# Antibody edits against a Marinomonas YHS domain protein

The target is a YHS domain protein from Marinomonas, possibly one domain of a longer chain.

Target sequence: MLFVLTLVFTAGVNAKKLNLDKDQLALEGYDPVSYFSEEPMKGYPALQIRHNQVLYYFENEENRLAFSENPEKYVPAYGGWCAWAMLDGDKVEVDPLSYKIINGKNHLYYNGFWGDTLAKWNKKAGKDGEQSLIDVADKEWAEID

The binder is an antibody Fv, with this starting sequence: VH: QVQLQESGPGLVKPSETLSLTCTVSGFIVSEAILHWVRQAPGKGLEWLGVILEGGGTKYNTPFTSRLTISVDTSKNQFSLKLSSVTAADTAVYYCAREYFFSFPHWGQGTLVTVSS VL: EIVLTQSPDFQSVTPKEKVTITCRASQSVGLILHWYQQKPDQSPKLLIKHASKLYSGIPSRFSGSGSGTDFTLTINSLEAEDAATYYCQQTESSIVTFGQGTKLEIK

Here is the predicted structure of the unmutated complex.
């Protein structure tokens, strides 16, 4: 019997390692839609969607519905890894409250002992142009496995 | 082109202060994260401490009472002072620049011998 | 303090063989573990950053893997110039630590 095992070779088979916890939860449970409104909000486990094997929590049902209708709008750039570190192709943890919406995508940043990388990003963007940083980080993300 | 170069006395007497300078080029010291690392003869690498862009410092626990790391922005240099040295402080001393958590740039190292 | 323990401390190996060096952290460092090569009388040289990212200019026979507490540096088809001491390093903590080192010699 011929089995169509080509399903094993979906784009997800070679997926890059994403910034998820042990339960495949993104954004440390922050609502991915809330970043596009007034402020990031912690989601509730009872309000969840699994999209491409990634678990997302939502603060309210309206956000959960918005995500279900257009998930790719709200999925963070670079798998949720630090955008500043992605300029060098590095996967670095983030502060889920350190973010910037750029070209309609949520970009996240490390903020801790080693520095405020959103501030570093903004300084470099002012000097070199923000789109030039995005072009570099996008290329690095596409090339790493 | 990023470069770092250690300089200072190669011989220091016990109980005195070891003082080293790292001269850098290709970047501005006040905009970088900069480390000192040492290696005793035949031994492994030992991290001493760091100075951050804003001037904040962190020192490895055994050195908190003896170590000072500082920056001179006018000379594009940063320095190490280690007080009350003993023979146990004999080592090759390296300065290094951190970039995205790793150390891609190191000085060539300078040997400091603590001896009477 | 996060202690990094490398294995083995020393290994004598034949050219063209595959070499594996391990680094175990006393607590999780996520992906924030790096590998350095040091030849006699030289400063350390960055090989692998963030567990698995090959640094620019490093030969592709070097690779790294792992996350959390268990990490591996692999040298595929060892060359004579790879005789050196290898160190893992974590920078997850504000107190940076190195492993004790692994010395490789070529038979």
């Amino acid at each position: 019997m011929l089995f169509v095992l080509t399903l094993v070779f979906t784009a997800g088979v070679n997926a890059k390692k994403l910034n998820l916890d042990k339960d495949q939860l993104a954004l440390e449970g922050y609502d991915p839609v809330s970043y596009f409104s007034e402020e990031p909000m912690k989601g509730y486990p009872a309000l969840q969607i699994r999209h491409n094997q990634v678990l997302y929590y939502f603060e309210n049902e309206e956000n959960r519905l918005a995500f279900s209708e257009n998930p790719e709008k709200y999925v963070p750039a670079y798998g949720g890894w630090c955008a500043w570190a992605m300029l060098d192709g590095d996967k670095v943890e983030v502060d889920p409250l350190s973010y910037k919406i750029i070209n309609g995508k949520n970009h996240l940043y490390y903020n801790g002992f080693w520095g405020d990388t959103l501030a570093k990003w903004n300084k470099k963007a002012g000097k070199d142009g923000e789109q030039s940083l995005i072009d570099v980080a996008d290329k690095e993300w596409a090339e790493i496995d | 082109q990023v470069q770092l170069q250690e300089s200072g006395p190669g011989l220091v007497k016990p109980s005195e202060t070891l003082s080293l300078t790292c001269t850098v080029s290709g970047f501005i010291v006040s905009e970088a994260i900069l480390h000192w690392v040492r290696q005793a003869p035949g031994k492994g690498l030992e991290w001493l401490g760091v100075i951050l862009e804003g001037g904040g410092t962190k020192y490895n626990t055994p050195f908190t009472s003896r170590l000072t790391i500082s920056v001179d922005t006018s000379k594009n240099q940063f320095s190490l002072k280690l007080s009350s040295v003993t023979a146990a402080d004999t080592a090759v001393y390296y300065c290094a620049r951190e970039y995205f958590f790793s150390f891609p740039h190191w000085g060539q190292g300078t040997l400091v011998t603590v001896s009477s | 303090e996060i202690v990094l323990t490398q294995s083995p401390d020393f290994q004598s190996v034949t050219p063209k063989e595959k070499v594996t060096i391990t680094c175990r952290a006393s607590q999780s460092v996520g992906l924030i573990l790096h590998w350095y090569q040091q030849k006699p009388d030289q400063s350390p040289k960055l090989l692998i950053k963030h567990a698995s990212k090959l640094y620019s200019g490093i030969p592709s026979r070097f690779s790294g893997s792992g996350s959390g507490t268990d990490f591996t540096l692999t040298i595929n088809s060892l060359e004579a110039e790879d005789a050196a001491t290898y160190y893992c390093q974590q920078t997850e903590s504000s107190i940076v630590t190195f492993g004790q080192g692994t010395k490789l010699e070529i038979k």

The site spans helices and loops. It includes an aromatic loop bearing Tyr110, Phe113 and Trp114, an acidic stretch with Asp88, Asp90 and Glu93, and the helical lysines Lys120 and Lys123.

Binder residues carry H: or L: for the heavy or light chain, and target residues have no prefix. Numbering is sequential along each chain. All structures and binding outcomes here are computer predictions, with nothing measured. Each step makes one edit to the current lead, the best design up to that point.

## Step 1: Leucine in place of H:Phe101

In CDR-H3, H:Phe101 rests against Val92, Tyr110 and Trp114. With leucine there, predicted binding is reduced, and the starting design remains the current lead. Leucine reaches Val92 and Trp114 but misses Tyr110, which suggests that spanning this patch takes the larger ring.

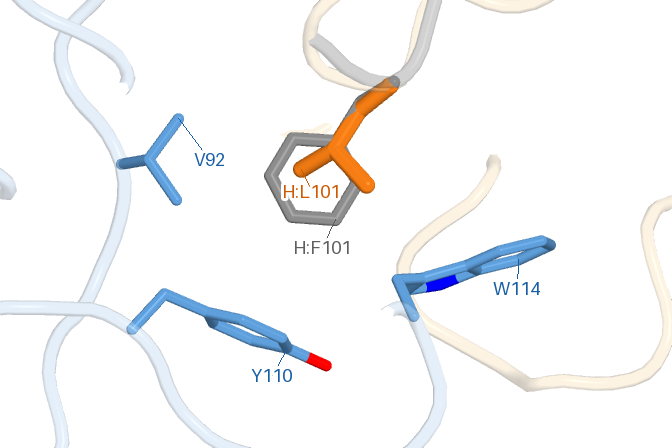
Leucine (orange) replaces H:Phe101 (gray) beside the target's Val92, Tyr110 and Trp114 (blue). Dashes in these pictures mark polar contacts in a single prediction; the text goes by what most predictions agree on, which may be fewer bonds.

## Step 2: Phenylalanine in place of L:Ile32

L:Ile32, in CDR-L1, only grazes Lys91. The modelled interface improves with phenylalanine, and the edit is carried forward.

The ring lies against Val92, Glu93 and Tyr110, probably covering surface that isoleucine cannot reach. Elsewhere, H:Phe100 picks up Leu87, and L:Lys53 loses its hydrogen bond to the Asp88 backbone.

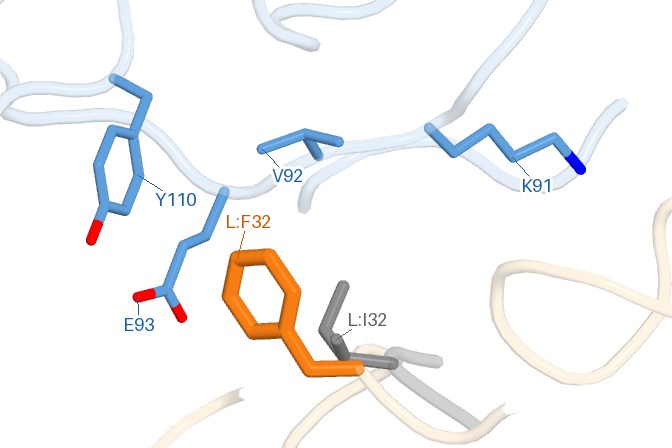
Phenylalanine replaces L:Ile32 near Lys91, Val92, Glu93 and Tyr110.

## Step 3: Tryptophan in place of H:Val50

H:Val50 of CDR-H2 touches both Phe113 and Trp114. The tryptophan variant is a much poorer predicted binder, so valine stays.

Tryptophan contacts only Trp114, while H:Leu52 loses Trp114 and H:Lys58 loses Phe113. Its bulk appears to disturb the fit of its neighbours around the aromatic loop.

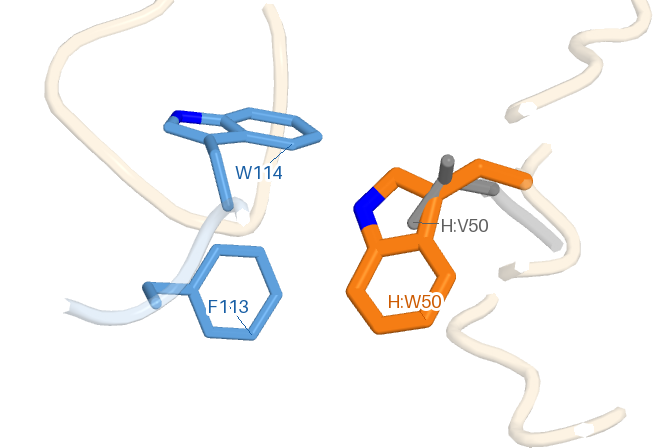
Tryptophan replaces H:Val50 beside Phe113 and Trp114.

## Step 4: Methionine in place of H:Val50

The same valine, set against Phe113 and Trp114, now becomes a flexible methionine. Predicted binding is sharply reduced, and the edit is dropped.

Again this position loses Phe113 and H:Leu52 loses Trp114, although L:Leu31 regains Lys91 and L:Lys53 its bond to the Asp88 backbone. Together, the two variants suggest room for only a compact side chain.

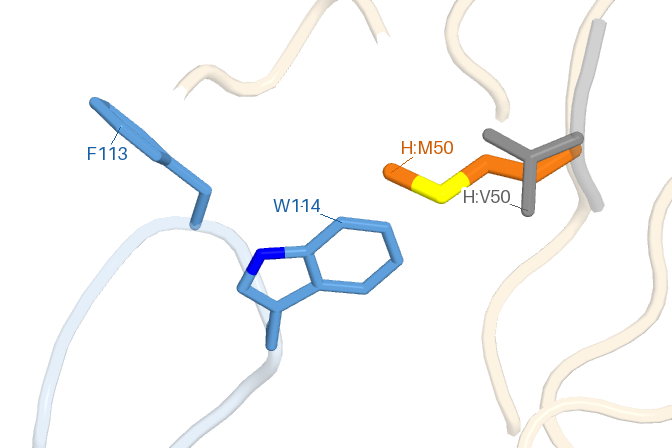
Methionine replaces H:Val50 beside Phe113 and Trp114.

## Step 5: Aspartate in place of H:Glu53

H:Glu53, in CDR-H2, forms a salt bridge with Lys120. Shortening it to aspartate leaves predicted binding essentially unchanged, and the current lead keeps glutamate. The bridge survives, so charge seems to matter more than length. L:Lys53 also recovers its bond to the Asp88 backbone.

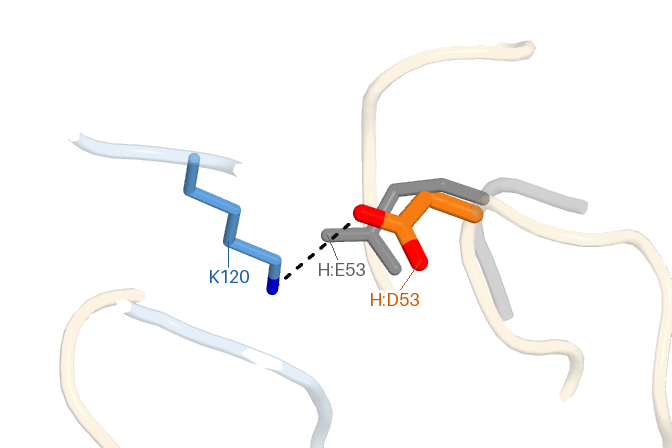
Aspartate replaces H:Glu53 next to Lys120.

## Step 6: Glutamate in place of L:Leu31

In CDR-L1, L:Leu31 leans on Lys17 and Trp81. The modelled interface deteriorates with glutamate, so leucine is retained. Glutamate forms a salt bridge with Lys17 but gives up the packing, and the ion pair apparently does not repay the loss of nonpolar contact.

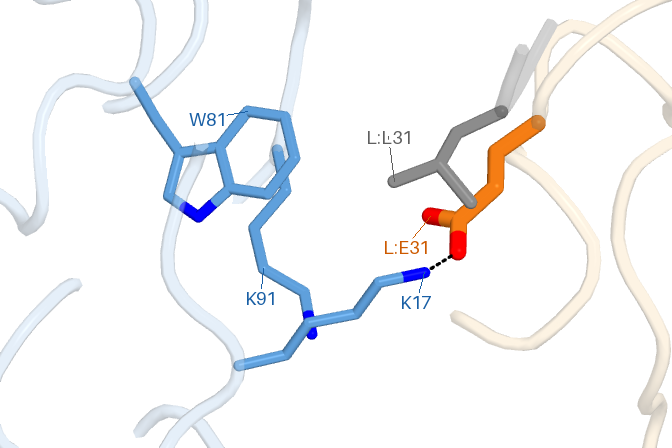
Glutamate replaces L:Leu31 near Lys17, Trp81 and Lys91.

## Step 7: Glutamine in place of H:Glu53

The glutamate paired with Lys120 becomes a neutral amide of similar size. This variant is a poorer predicted binder and is set aside.

Glutamine hardly meets Lys120. H:Glu98 also loses Trp114 and H:Phe100 loses Leu87, while L:Lys53 regains the Asp88 backbone. Since aspartate is tolerated, the missing negative charge is the likeliest cause.

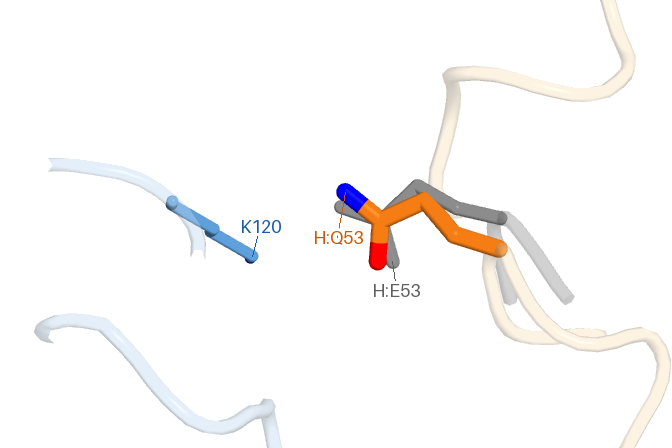
Glutamine replaces H:Glu53 next to Lys120.

## Step 8: Threonine in place of L:Lys53

L:Lys53 of CDR-L2 donates a hydrogen bond to the Gly89 backbone. Threonine reduces predicted binding, and lysine stays. The new side chain only skims Gly89 and Asp90, and is probably too short to make the bond. H:Phe100 also loses Leu87.

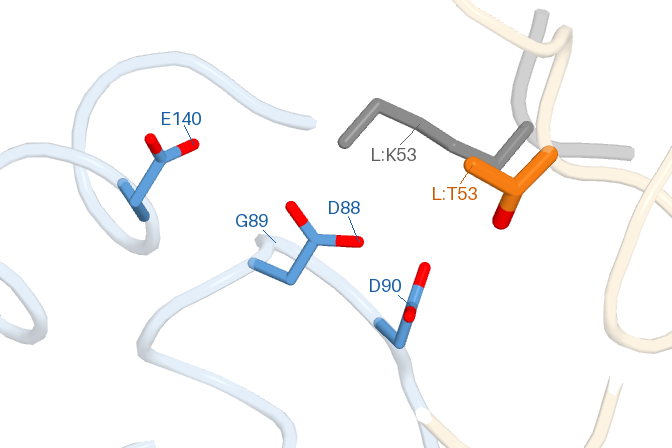
Threonine replaces L:Lys53 near Asp88, Gly89, Asp90 and Glu140.

## Step 9: Lysine in place of L:Glu92

L:Glu92, in CDR-L3, sits close to the target's Glu93, also an acid. The lysine variant is a better predicted binder and becomes the current lead. Lysine forms a salt bridge with Glu93, so the gain plausibly comes from turning a repulsion into an attraction.

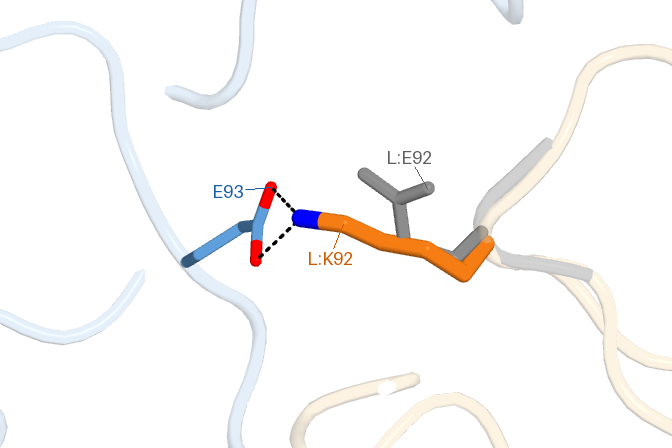
Lysine replaces L:Glu92 next to Glu93.

## Step 10: Aspartate in place of H:Glu31

H:Glu31 of CDR-H1 pairs with Lys123 in the starting design but scarcely reaches it in the current lead. Predicted binding is about the same with aspartate, and the edit is not kept. Its contact with Lys123 is also marginal, suggesting that neither acid contributes much.

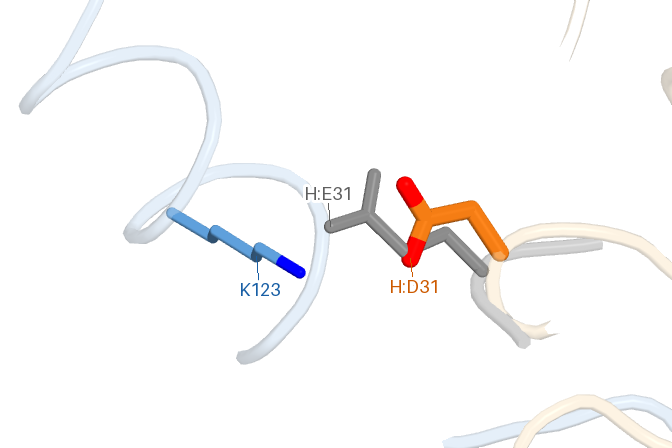
Aspartate replaces H:Glu31 near Lys123.

## Step 11: Valine in place of L:Lys49

The framework residue L:Lys49 forms salt bridges with Asp88 and Asp90 and lies against the latter. With valine, the modelled interface deteriorates, so lysine remains.

Valine makes neither bridge and only brushes Asp90. L:His50 gains Val92 and L:Lys53 pairs with Asp88, but these seem not to make up for a charge that serves both acids.

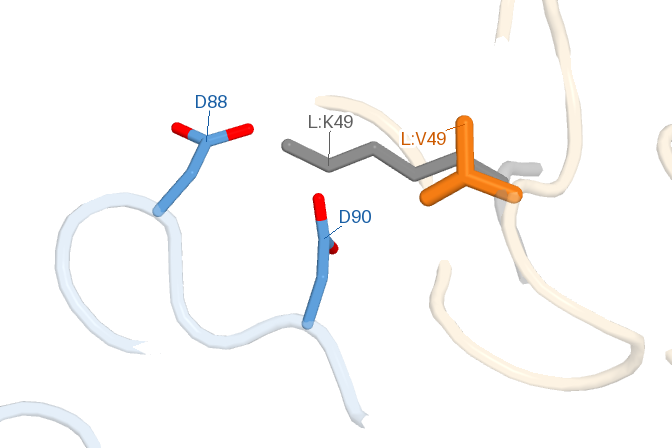
Valine replaces L:Lys49 near Asp88 and Asp90.

## Step 12: Lysine in place of H:Leu52

In CDR-H2, H:Leu52 contacts Phe113 and Trp114. Predicted binding holds roughly steady with lysine, and the current lead stands. Lysine loses Trp114 but stays against Phe113 and hydrogen-bonds to its backbone, which may offset the lost packing.

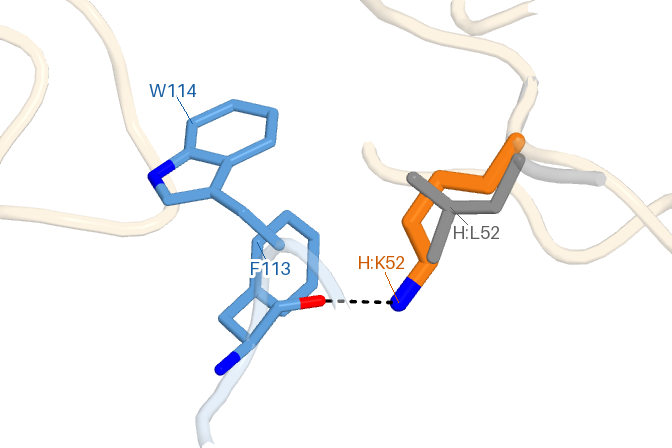
Lysine replaces H:Leu52 beside Phe113 and Trp114.

## Step 13: Glutamine in place of L:Leu31

L:Leu31 rests on Trp81 in the current lead. Glutamine gives a poorer predicted binder and is not adopted. It also rests on Trp81, so the contacts do not explain the result. Taken with the glutamate variant, it hints at a preference for a nonpolar side chain.

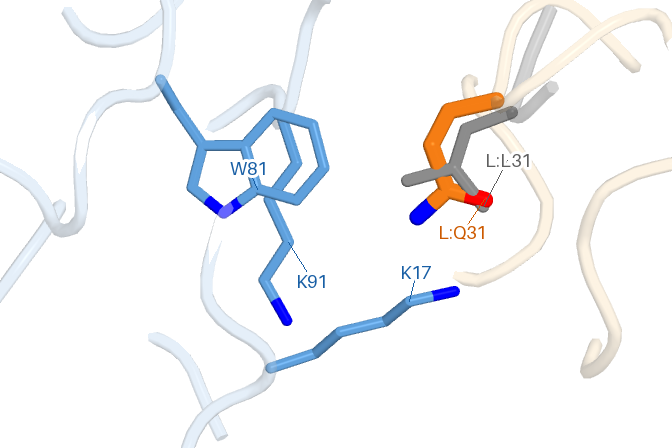
Glutamine replaces L:Leu31 near Lys17, Trp81 and Lys91.

## Step 14: Valine in place of H:Leu52

The leucine touching Phe113 and Trp114 is shortened to valine. The modelled interface deteriorates greatly, and leucine stays. Like lysine, valine keeps Phe113 and loses Trp114, but it adds no hydrogen bond in return. The position probably needs enough reach for a second interaction.

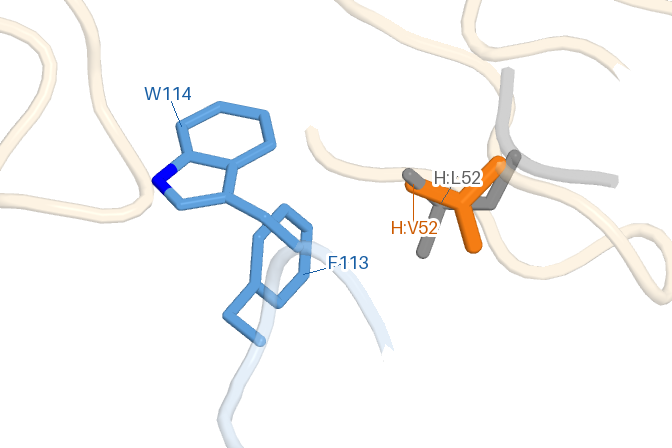
Valine replaces H:Leu52 beside Phe113 and Trp114.

## Step 15: Phenylalanine in place of L:Lys92

L:Lys92 holds the salt bridge to Glu93. Predicted binding is reduced with phenylalanine, so lysine is retained. The ring makes only glancing contact with Glu93 and Trp114, and H:Val50 loses Trp114. This suggests that the positive charge has value beyond simply removing an acid.

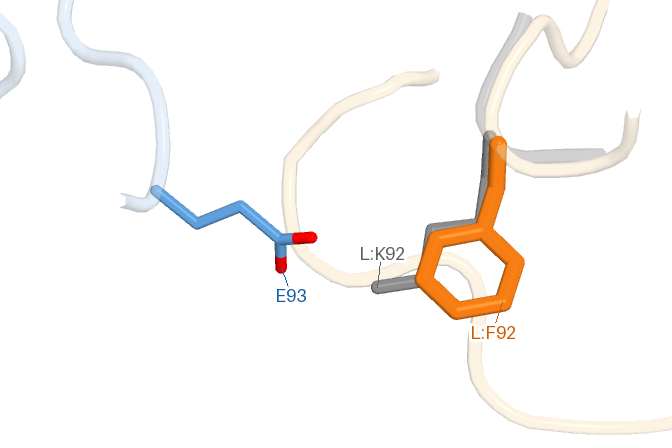
Phenylalanine replaces L:Lys92 next to Glu93.

## Step 16: Leucine in place of H:Phe100

H:Phe100 of CDR-H3 lies on the helical residues Trp84, Ala85 and Asp88. Leucine leaves predicted binding about level and is not carried forward.

It keeps Ala85 and Asp88 but loses Trp84. Asp88 meanwhile trades its salt bridge with L:Lys49 for a hydrogen bond with H:Tyr99, and these changes may roughly cancel.

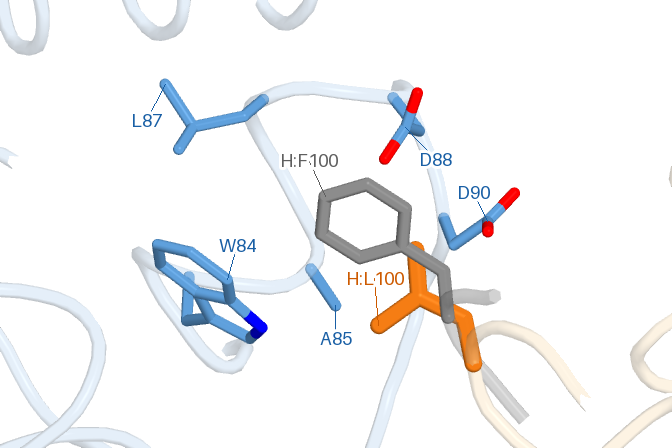
Leucine replaces H:Phe100 near Trp84, Ala85, Leu87, Asp88 and Asp90.

## Step 17: Methionine in place of H:Glu98

H:Glu98, in CDR-H3, sits against Trp114. With methionine the modelled interface improves, and the edit is kept.

Methionine touches the same residue, so contacts alone do not account for the gain. A nonpolar thioether likely suits the indole ring better than a carboxylate, which is costly to strip of water.

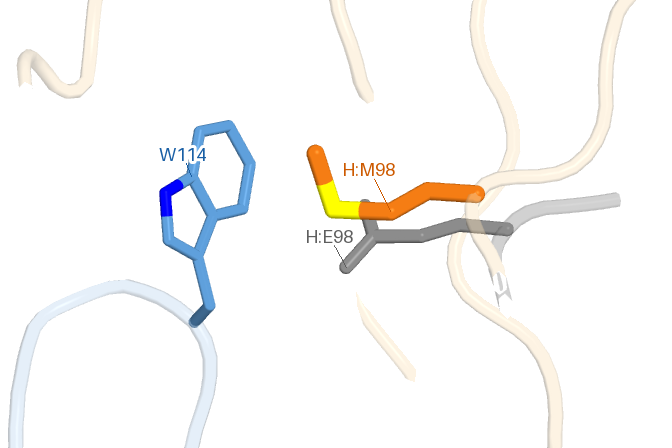
Methionine replaces H:Glu98 beside Trp114.

## The resulting design

The best design combines L:Phe32, L:Lys92 and H:Met98. It is a far better predicted binder than the start, and its interface is modelled with confidence.

Final sequence: VH: QVQLQESGPGLVKPSETLSLTCTVSGFIVSEAILHWVRQAPGKGLEWLGVILEGGGTKYNTPFTSRLTISVDTSKNQFSLKLSSVTAADTAVYYCARMYFFSFPHWGQGTLVTVSS VL: EIVLTQSPDFQSVTPKEKVTITCRASQSVGLFLHWYQQKPDQSPKLLIKHASKLYSGIPSRFSGSGSGTDFTLTINSLEAEDAATYYCQQTKSSIVTFGQGTKLEIK

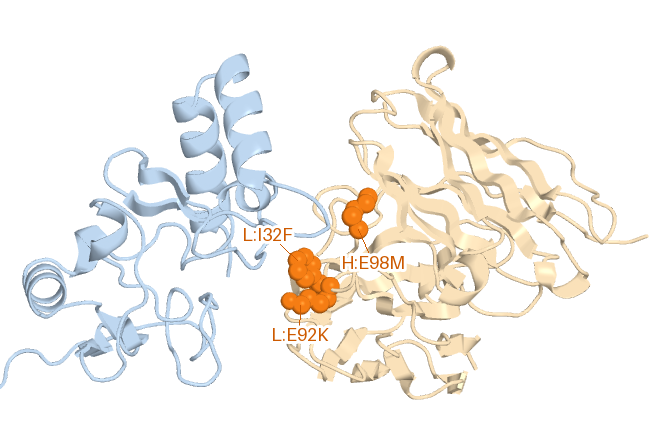
The whole complex shows the target in pale blue and the binder in pale orange, with L:Phe32, L:Lys92 and H:Met98 as orange spheres.

## What this target wants from a binder

The predictions favor a close, largely nonpolar fit around Phe113 and Trp114: compact H:Val50, longer H:Leu52 and uncharged H:Met98. H:Ile33, H:His35, H:Lys58, L:Thr91, L:Ser94 and L:Val96 also meet this pair but are untested. Nearby, aromatic rings at H:101 and L:32 are favored against Val92 and Tyr110, as is leucine at L:31 against Trp81.

They also favor complementary charges, with L:Lys49 facing Asp88 and Asp90, L:Lys92 facing Glu93, and either acid at H:53 facing Lys120. L:Lys53 supplies the reach to bond with the backbone at Gly89. Aspartate at H:31, lysine at H:52 and leucine at H:100 are each tolerated.

The largest predicted losses come from enlarging H:Val50 or shortening H:Leu52. Also best avoided are polar replacements for L:Leu31, a smaller side chain at H:101, an acid beside Glu93, and neutral replacements at H:53, L:49, L:53 or L:92.